User: The target is a cupin type-2 domain-containing protein from Halobacteria, with this sequence: MSYTKANYRDVDELAGALHFMRGPLECDKVGFTVVECDPNWEGKKHDHVELDHEEVYFLVSGSATMVVEGETVELEPGDAIRVSPEDTRQLRNGDEESTLIIAGAP

The starting design is a 79-residue minibinder: SNNYLLDELKEKVYEELEKELKKLGAKVVDIADFLFYISFDGGSVQVYVTDKKRIAMDIRGPIAKNVLDTIERVIKKLQ

Co-folded model of the target and the binder:
Amino acid sequence: MSYTKANYRDVDELAGALHFMRGPLECDKVGFTVVECDPNWEGKKHDHVELDHEEVYFLVSGSATMVVEGETVELEPGDAIRVSPEDTRQLRNGDEESTLIIAGAP
Amino acid sequence: SNNYLLDELKEKVYEELEKELKKLGAKVVDIADFLFYISFDGGSVQVYVTDKKRIAMDIRGPIAKNVLDTIERVIKKLQ
Repeated sequence: MSYTKANYRDVDELAGALHFMRGPLECDKVGFTVVECDPNWEGKKHDHVELDHEEVYFLVSGSATMVVEGETVELEPGDAIRVSPEDTRQLRNGDEESTLIIAGAP
Repeated sequence: SNNYLLDELKEKVYEELEKELKKLGAKVVDIADFLFYISFDGGSVQVYVTDKKRIAMDIRGPIAKNVLDTIERVIKKLQ
């Protein structure tokens, strides 16, 4: 019976690209991040094994590469990739601006 | 109070919280240069530092009042 609305452009940026929406939206069960990255931006290599978070990366526009456990996966707009919590992942932007969404749970 | 670089601010917050929360039995888990987790008895708090040098937290599940109060005190001290 209630909702919370937020615009990611009103949310502080992290690491030059990330906009964490879970807090502004008051989410209890889902994480939602909007990524707007400059050409050649690279995220940090990491995993989520400690808190068992499953994530899906969705490329809205631009071009990007995911490196998952050392395997390079090229993404085109409309692609989604699910990453298991224990797998190490790194997002790398291409040579144009890109927009991605990362959804995760719990 | 101090003029920290972003990675220095995150590390200072992490170190202070690890020191203070160990006394309460909470676990602090480093995730990335800008974020870490605190877990305690079924709940957790994600703590992160934004590019504007703001320290923020997202609460997940129930968290003990004394743990939350400690987190808030440390964050206030270091901003």

Where do the two meet?

Reply: The site includes a target loop running from D12 to G16, the hydrophobic strand residues L18 and F20, and R22 in a helix. Further loop residues between K44 and H53 complete it. The binder faces this surface with its strands and their connecting loops.

All structures and binding changes here are computed predictions, not experimental observations. Each round compares one edit with the template, meaning the best design so far.

User: Would the D51W variant outcompete the starting template for the target?

Reply: No, it is predicted to lose by a wide margin. Binder D51 sits in a loop against target E13 and L14. It makes a backbone-to-backbone hydrogen bond with E13 and also hydrogen-bonds to the backbone of target A15 and G16. With tryptophan, the binder has no reliable placement on the target. The bulky ring probably cannot replace a small hydrogen-bond acceptor so close to the target's backbone. D51 stays.

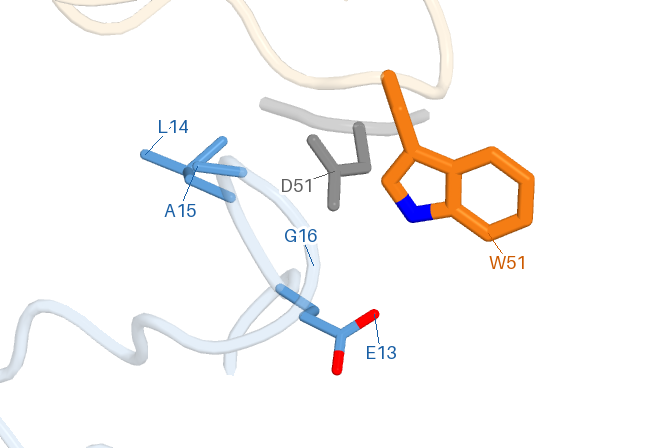
D51W beside target E13, L14, A15 and G16, with the old side chain gray, the new one orange and target residues blue. Throughout, dashed lines are the polar contacts of just the one model drawn; only those that persist from model to model count as bonds in the text.

User: Were the binder to carry Y37S, how would it fare against the template?

Reply: Likely on par, according to the prediction. Y37, on the binder's second strand, rests against target L51, which the shorter serine hardly reaches. Losing that packing at no clear cost suggests that the tyrosine ring contributes little. The edit is not kept.

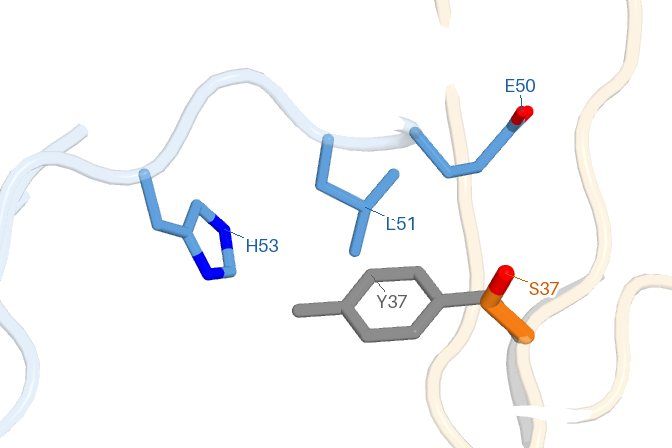
Y37S with target E50, L51 and H53.

User: Is the T50R variant a stronger or weaker binder than the template?

Reply: Far weaker, as modelled. T50, on the binder's third strand, lies against target D12 and hydrogen-bonds to it. Arginine could in principle pair with that aspartate, but the variant yields no trustworthy complex. A short hydroxyl side chain may fit where a long charged one cannot, so the template retains T50.

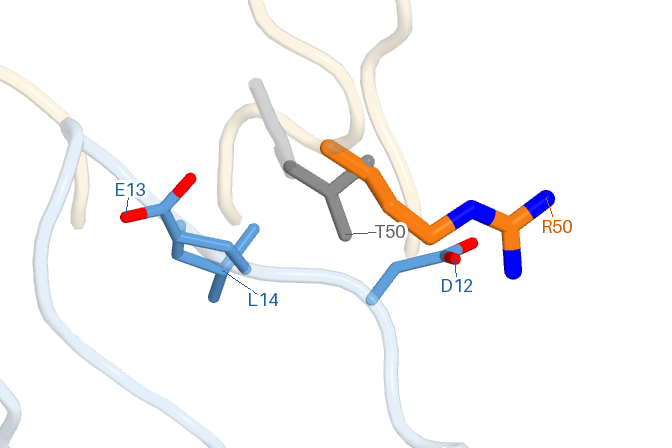
T50R with target D12, E13 and L14.

User: Would D51P compromise the binder's hold on the target?

Reply: Yes, the predicted hold suffers badly. Aspartate's hydrogen bonds to target E13, A15 and G16 give way to an uncertain binding arrangement. Proline has neither a carboxylate nor a backbone NH, and it restricts the loop's shape, any of which could undo that pairing. The edit is dropped.

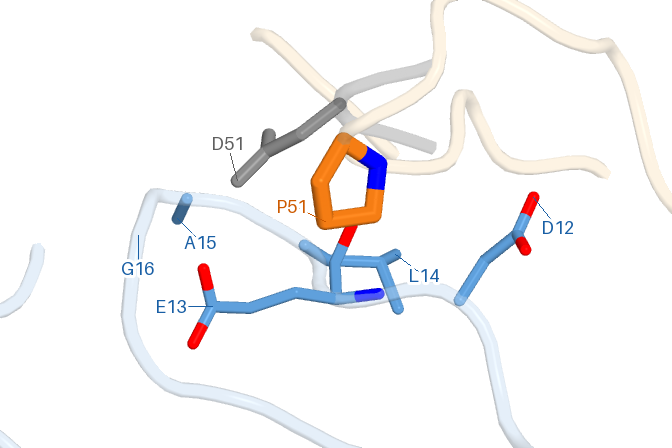
D51P, laid onto the earlier design's pose, with target D12 through G16.

User: Would D51T outcompete the template?

Reply: No, it is expected to lose, though less heavily than the tryptophan and proline variants. Again the binder cannot be placed with confidence. Threonine is small and polar, but its hydroxyl is probably a poor substitute for a carboxylate at the backbone of target A15 and G16. Aspartate remains preferred, despite the nearby negative charge of target E13.

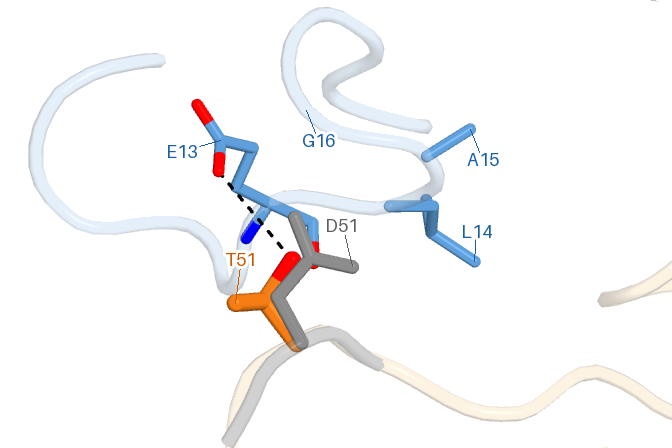
D51T with target E13, L14, A15 and G16.

User: How would a binder carrying R54P fare?

Reply: Far worse than the template, by the prediction. R54, on the binder's fourth strand, leans on target D12 and forms a salt bridge with it. The proline variant has no dependable docked position. It removes the positive charge and may also distort the strand, and this round cannot separate those effects. R54 stays.

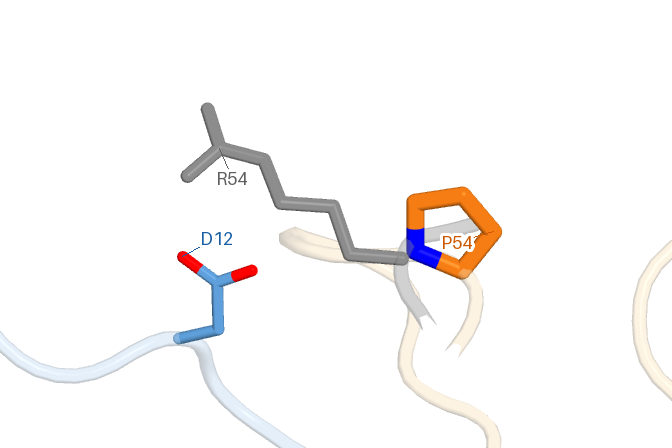
R54P, laid onto the earlier design's pose, with target D12.

User: Is Y37H stronger or weaker than the template?

Reply: Much stronger in the prediction. Where tyrosine meets target L51, histidine lies against both E50 and L51. Its compact polar ring may suit the edge of the acidic E50 while still covering the leucine. That would also fit serine's lack of benefit, since serine is polar but has little reach. Y37H joins the template.

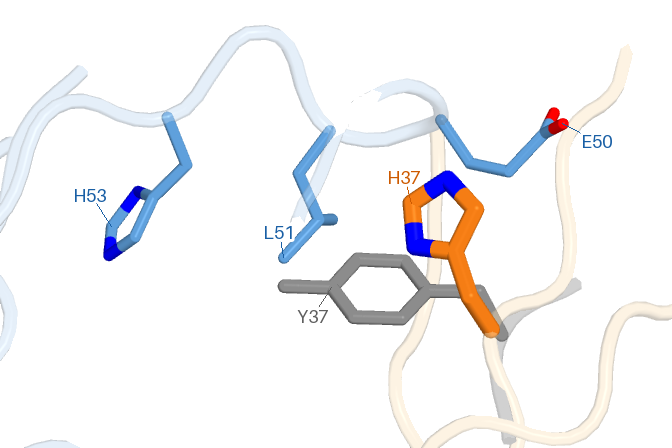
Y37H with target E50, L51 and H53.

User: Would I59E loosen the hold of this new template?

Reply: Unlikely; the computed hold stays about the same. Either side chain at this position on the binder's fourth strand only grazes target R22, so the added negative charge finds no salt bridge. Elsewhere, the bridge between binder D33 and target K44 disappears without an evident penalty. The template keeps I59.

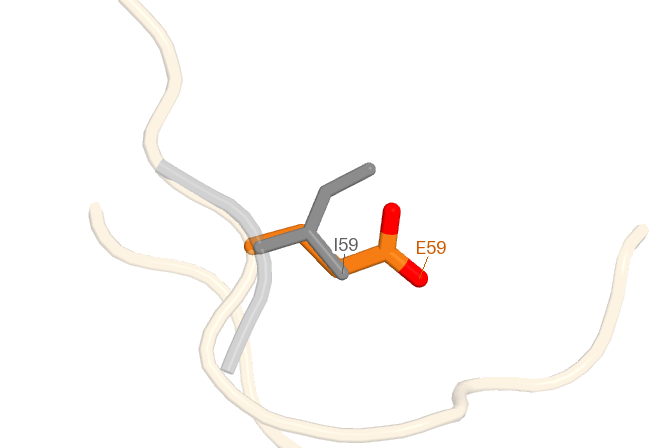
I59E, with no target residue near enough to be drawn.

User: Would Y48A beat the template to the target?

Reply: Plausibly not; the predictions look evenly matched. Y48, on the binder's third strand, covers target L14 and F20, whereas alanine just brushes L14. Binder R54 also stops packing against target D12, while binder D58 gains a salt bridge to target R22. That gain may offset the losses, or the ring may simply matter little. The edit is not carried forward.

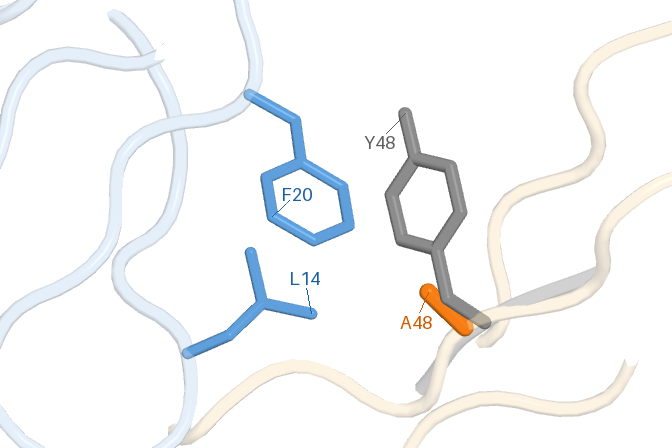
Y48A with target L14 and F20.

User: Were the binder to carry F34L, how would it compare?

Reply: It is predicted to be level with the template. In this binder loop, phenylalanine contacts target L14, while leucine lies against target K44 instead. The salt bridge from binder D33 to K44 is lost as well. The exchange appears to bring no net benefit, and F34 stays.

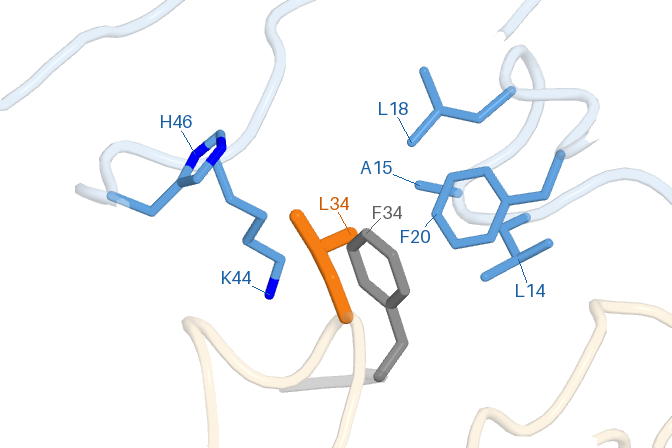
F34L with target L14, A15, L18, F20, K44 and H46.

User: Does A32L make a stronger or weaker binder?

Reply: Stronger, as computed. A32, in the same binder loop, touches target K44, and leucine extends that contact to target H46. The larger hydrophobic side chain plausibly covers both the lysine's carbon chain and the histidine ring. Binder D58 also gains a salt bridge to target R22, while binder Q46 leaves target L51, so the benefit may not be wholly local. The template now carries A32L+Y37H.

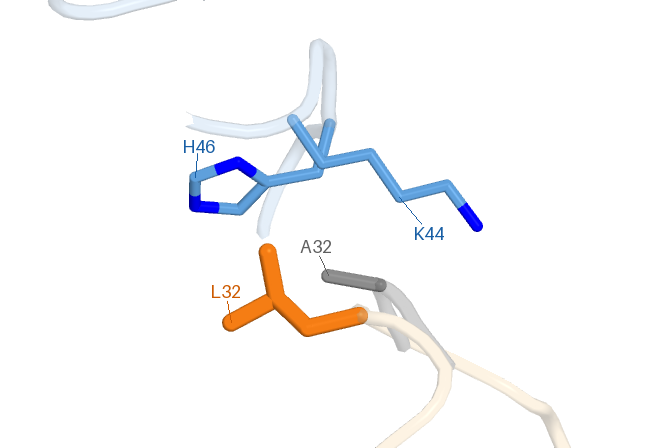
A32L with target K44 and H46.

User: Would D51Y compromise the hold?

Reply: Yes, a severe loss is predicted. Aspartate hydrogen-bonds to the backbone of target E13, A15 and G16, but tyrosine leaves no credible bound arrangement to inspect. As with the other replacements here, the likely problem is losing a compact carboxylate that fits this target loop. The template is unchanged.

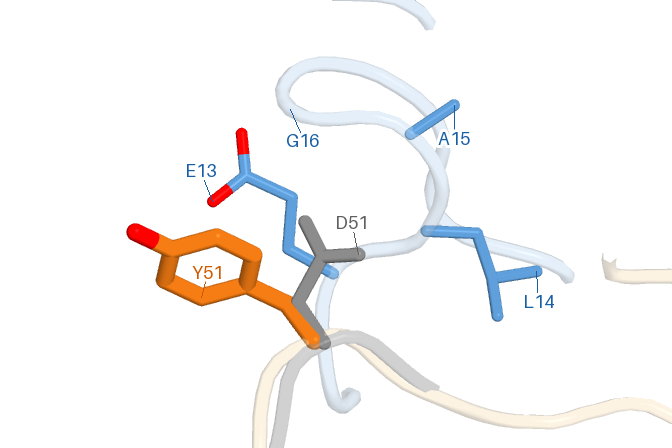
D51Y with target E13, L14, A15 and G16.

User: Would Y48F outcompete the template?

Reply: Probably not; they are modelled as about equal. Phenylalanine sits against target L14 and F20 just as tyrosine does, so the hydroxyl seems dispensable. Together with the alanine result, this suggests a tolerant position. Y48 remains.

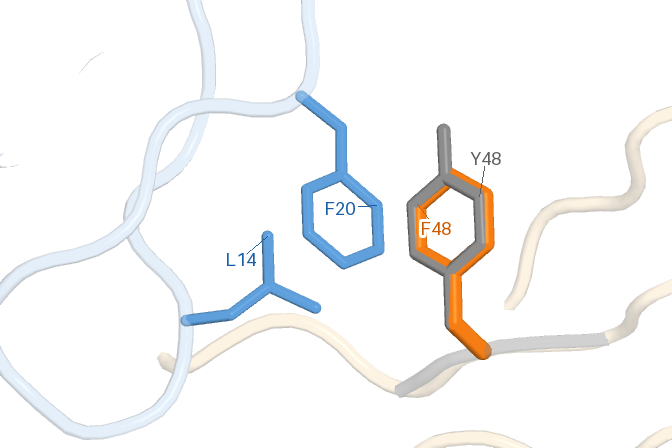
Y48F with target L14 and F20.

User: How would the binder fare with R60Y?

Reply: Better than the template, the prediction says. R60, on the binder's fourth strand, contacts target R22 and L51, which puts two positive charges close together. Tyrosine keeps both contacts and adds packing against target H53. Relief of the repulsion and the ring's broad surface may both help, even though binder D58 loses its salt bridge to R22. The template becomes A32L+Y37H+R60Y.

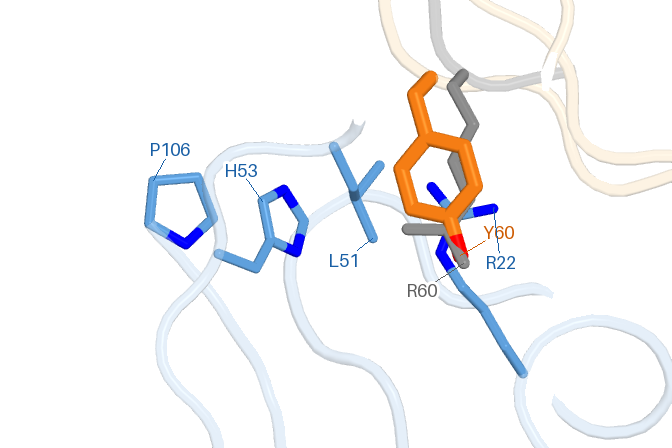
R60Y with target R22, L51, H53 and P106.

User: Is V49R stronger or weaker than that template?

Reply: Its predicted binding is far weaker. On the binder's third strand, both valine and arginine make only glancing contact with target L14, and binder Q46 gains contact with target L51. These contacts do not explain the drop. Side chains alternate sides along a strand, so one possibility is that V49 faces the binder's core, where a long charged residue would be disruptive. V49 stays.

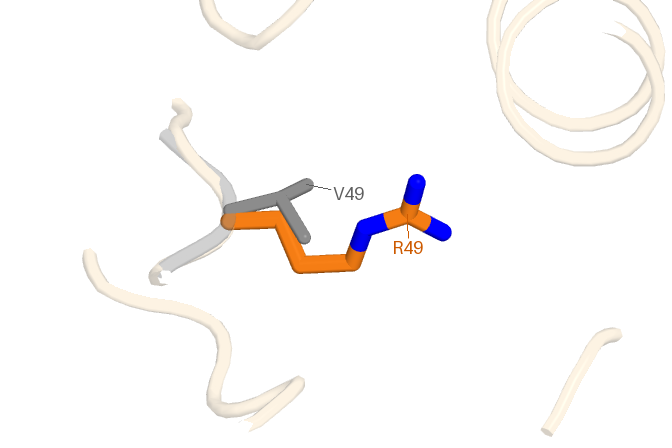
V49R, with no target residue near enough to be drawn.

User: Would Y14F weaken the binder's grip?

Reply: Unlikely; the modelled grip is much the same. Binder position 14 lies in the first helix and makes no lasting contact with the target as either residue. Removing the hydroxyl thus appears to matter little, and the edit is not adopted.

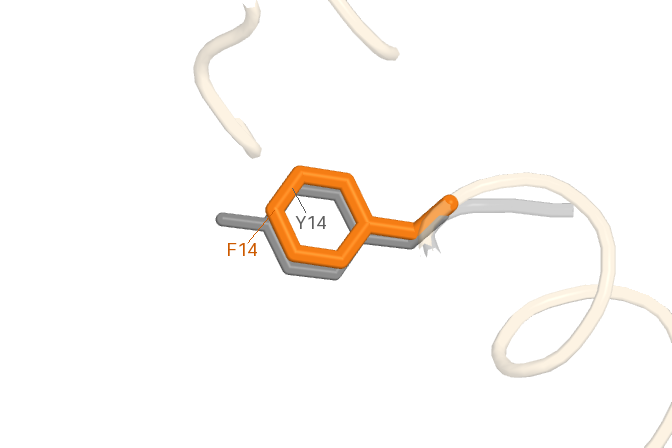
Y14F, with no target residue near enough to be drawn.

User: Would I31V win out over the template?

Reply: Plausibly not; a tie is predicted. Both isoleucine and valine in this binder loop rest on target H46. The smaller branched side chain seems sufficient for that contact but offers no advantage, so I31 stays.

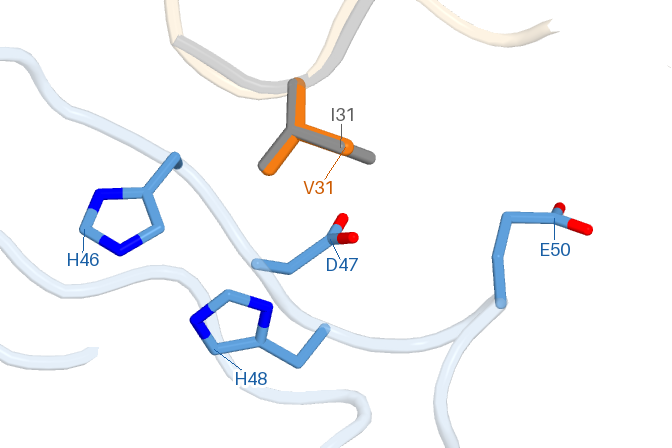
I31V with target H46, D47, H48 and E50.

User: Were the binder to carry S44I, how would it do?

Reply: It is expected to do far worse than the template. S44, on the binder's third strand, scarcely meets target L51, while isoleucine presses against target E50 and L51. New hydrogen bonds link binder H37 to target E50 and binder D58 to the backbone of target G23.

However, binder K27 loses its salt bridge to E50, and binder D33 and D58 lose their packing against target K44 and R22, respectively. Hydrophobic bulk beside E50 may displace its charged partner and shift the interface, outweighing the added contacts. The template keeps S44.

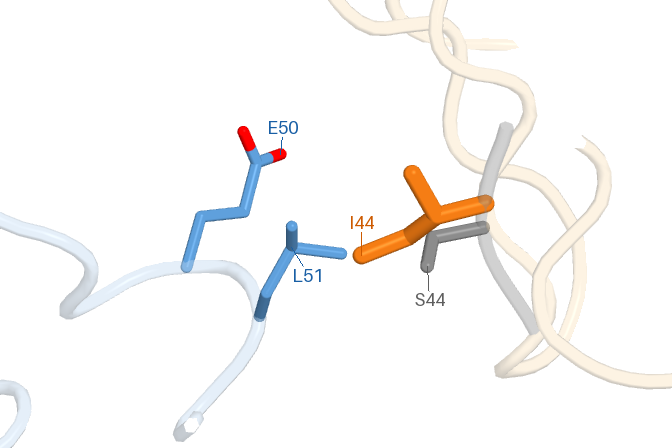
S44I with target E50 and L51.

User: Is the L35D variant a stronger or weaker binder?

Reply: Much weaker, by the prediction. L35, on the binder's second strand, nestles against target F20, which aspartate hardly contacts. Packing is also lost between binder H37 and target E50, and between binder D58 and target R22. A carboxylate is probably costly to remove from water beside a nonpolar ring, and it cannot supply leucine's hydrophobic surface. L35 stays.

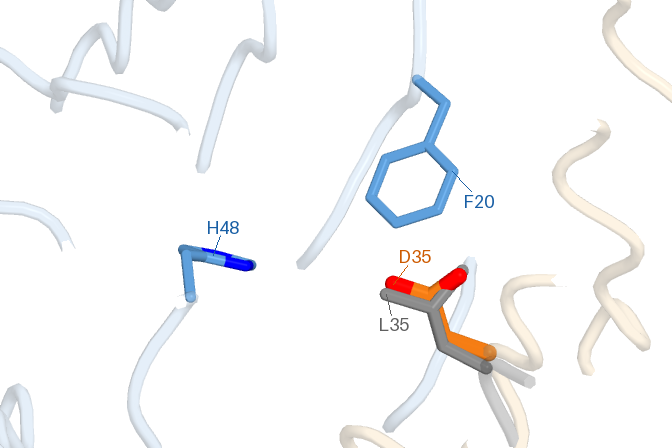
L35D with target F20 and H48.

User: Which design ranks highest overall?

Reply: The A32L+Y37H+R60Y variant, which is predicted to bind far better than the start and has a confidently modelled interface. Its sequence is: SNNYLLDELKEKVYEELEKELKKLGAKVVDILDFLFHISFDGGSVQVYVTDKKRIAMDIYGPIAKNVLDTIERVIKKLQ

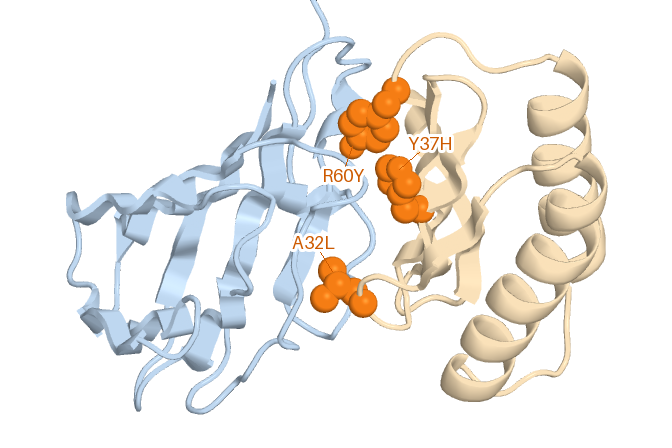
The whole final complex, with the target pale blue, the binder pale orange and side chains that differ from the start as orange spheres.

User: What does this target want from a binder?

Reply: The predictions favor a close polar fit along the target loop from D12 to G16. That means aspartate at binder position 51 for the backbone hydrogen bonds, with the hydroxyl of binder T50 and the positive charge of binder R54 meeting target D12. They also favor a hydrophobic partner for target F20, supplied by binder L35.

The predicted gains come from side chains that span neighboring target residues. Histidine at binder position 37, the largest gain, meets target E50 and L51. Leucine at 32 reaches target K44 and H46, with the H46 contact persisting in the final complex. Tyrosine at 60 offers an uncharged ring to target R22, L51 and H53. Binder positions 14, 31, 34, 48 and 59 tolerate the replacements tried without improving.

On the binder, the predictions argue against replacing D51, putting proline at 54 or arginine at 49 or 50, and adding a negative charge at 35. They also favor keeping position 44 small and polar, which leaves room for the salt bridge between binder K27 and target E50.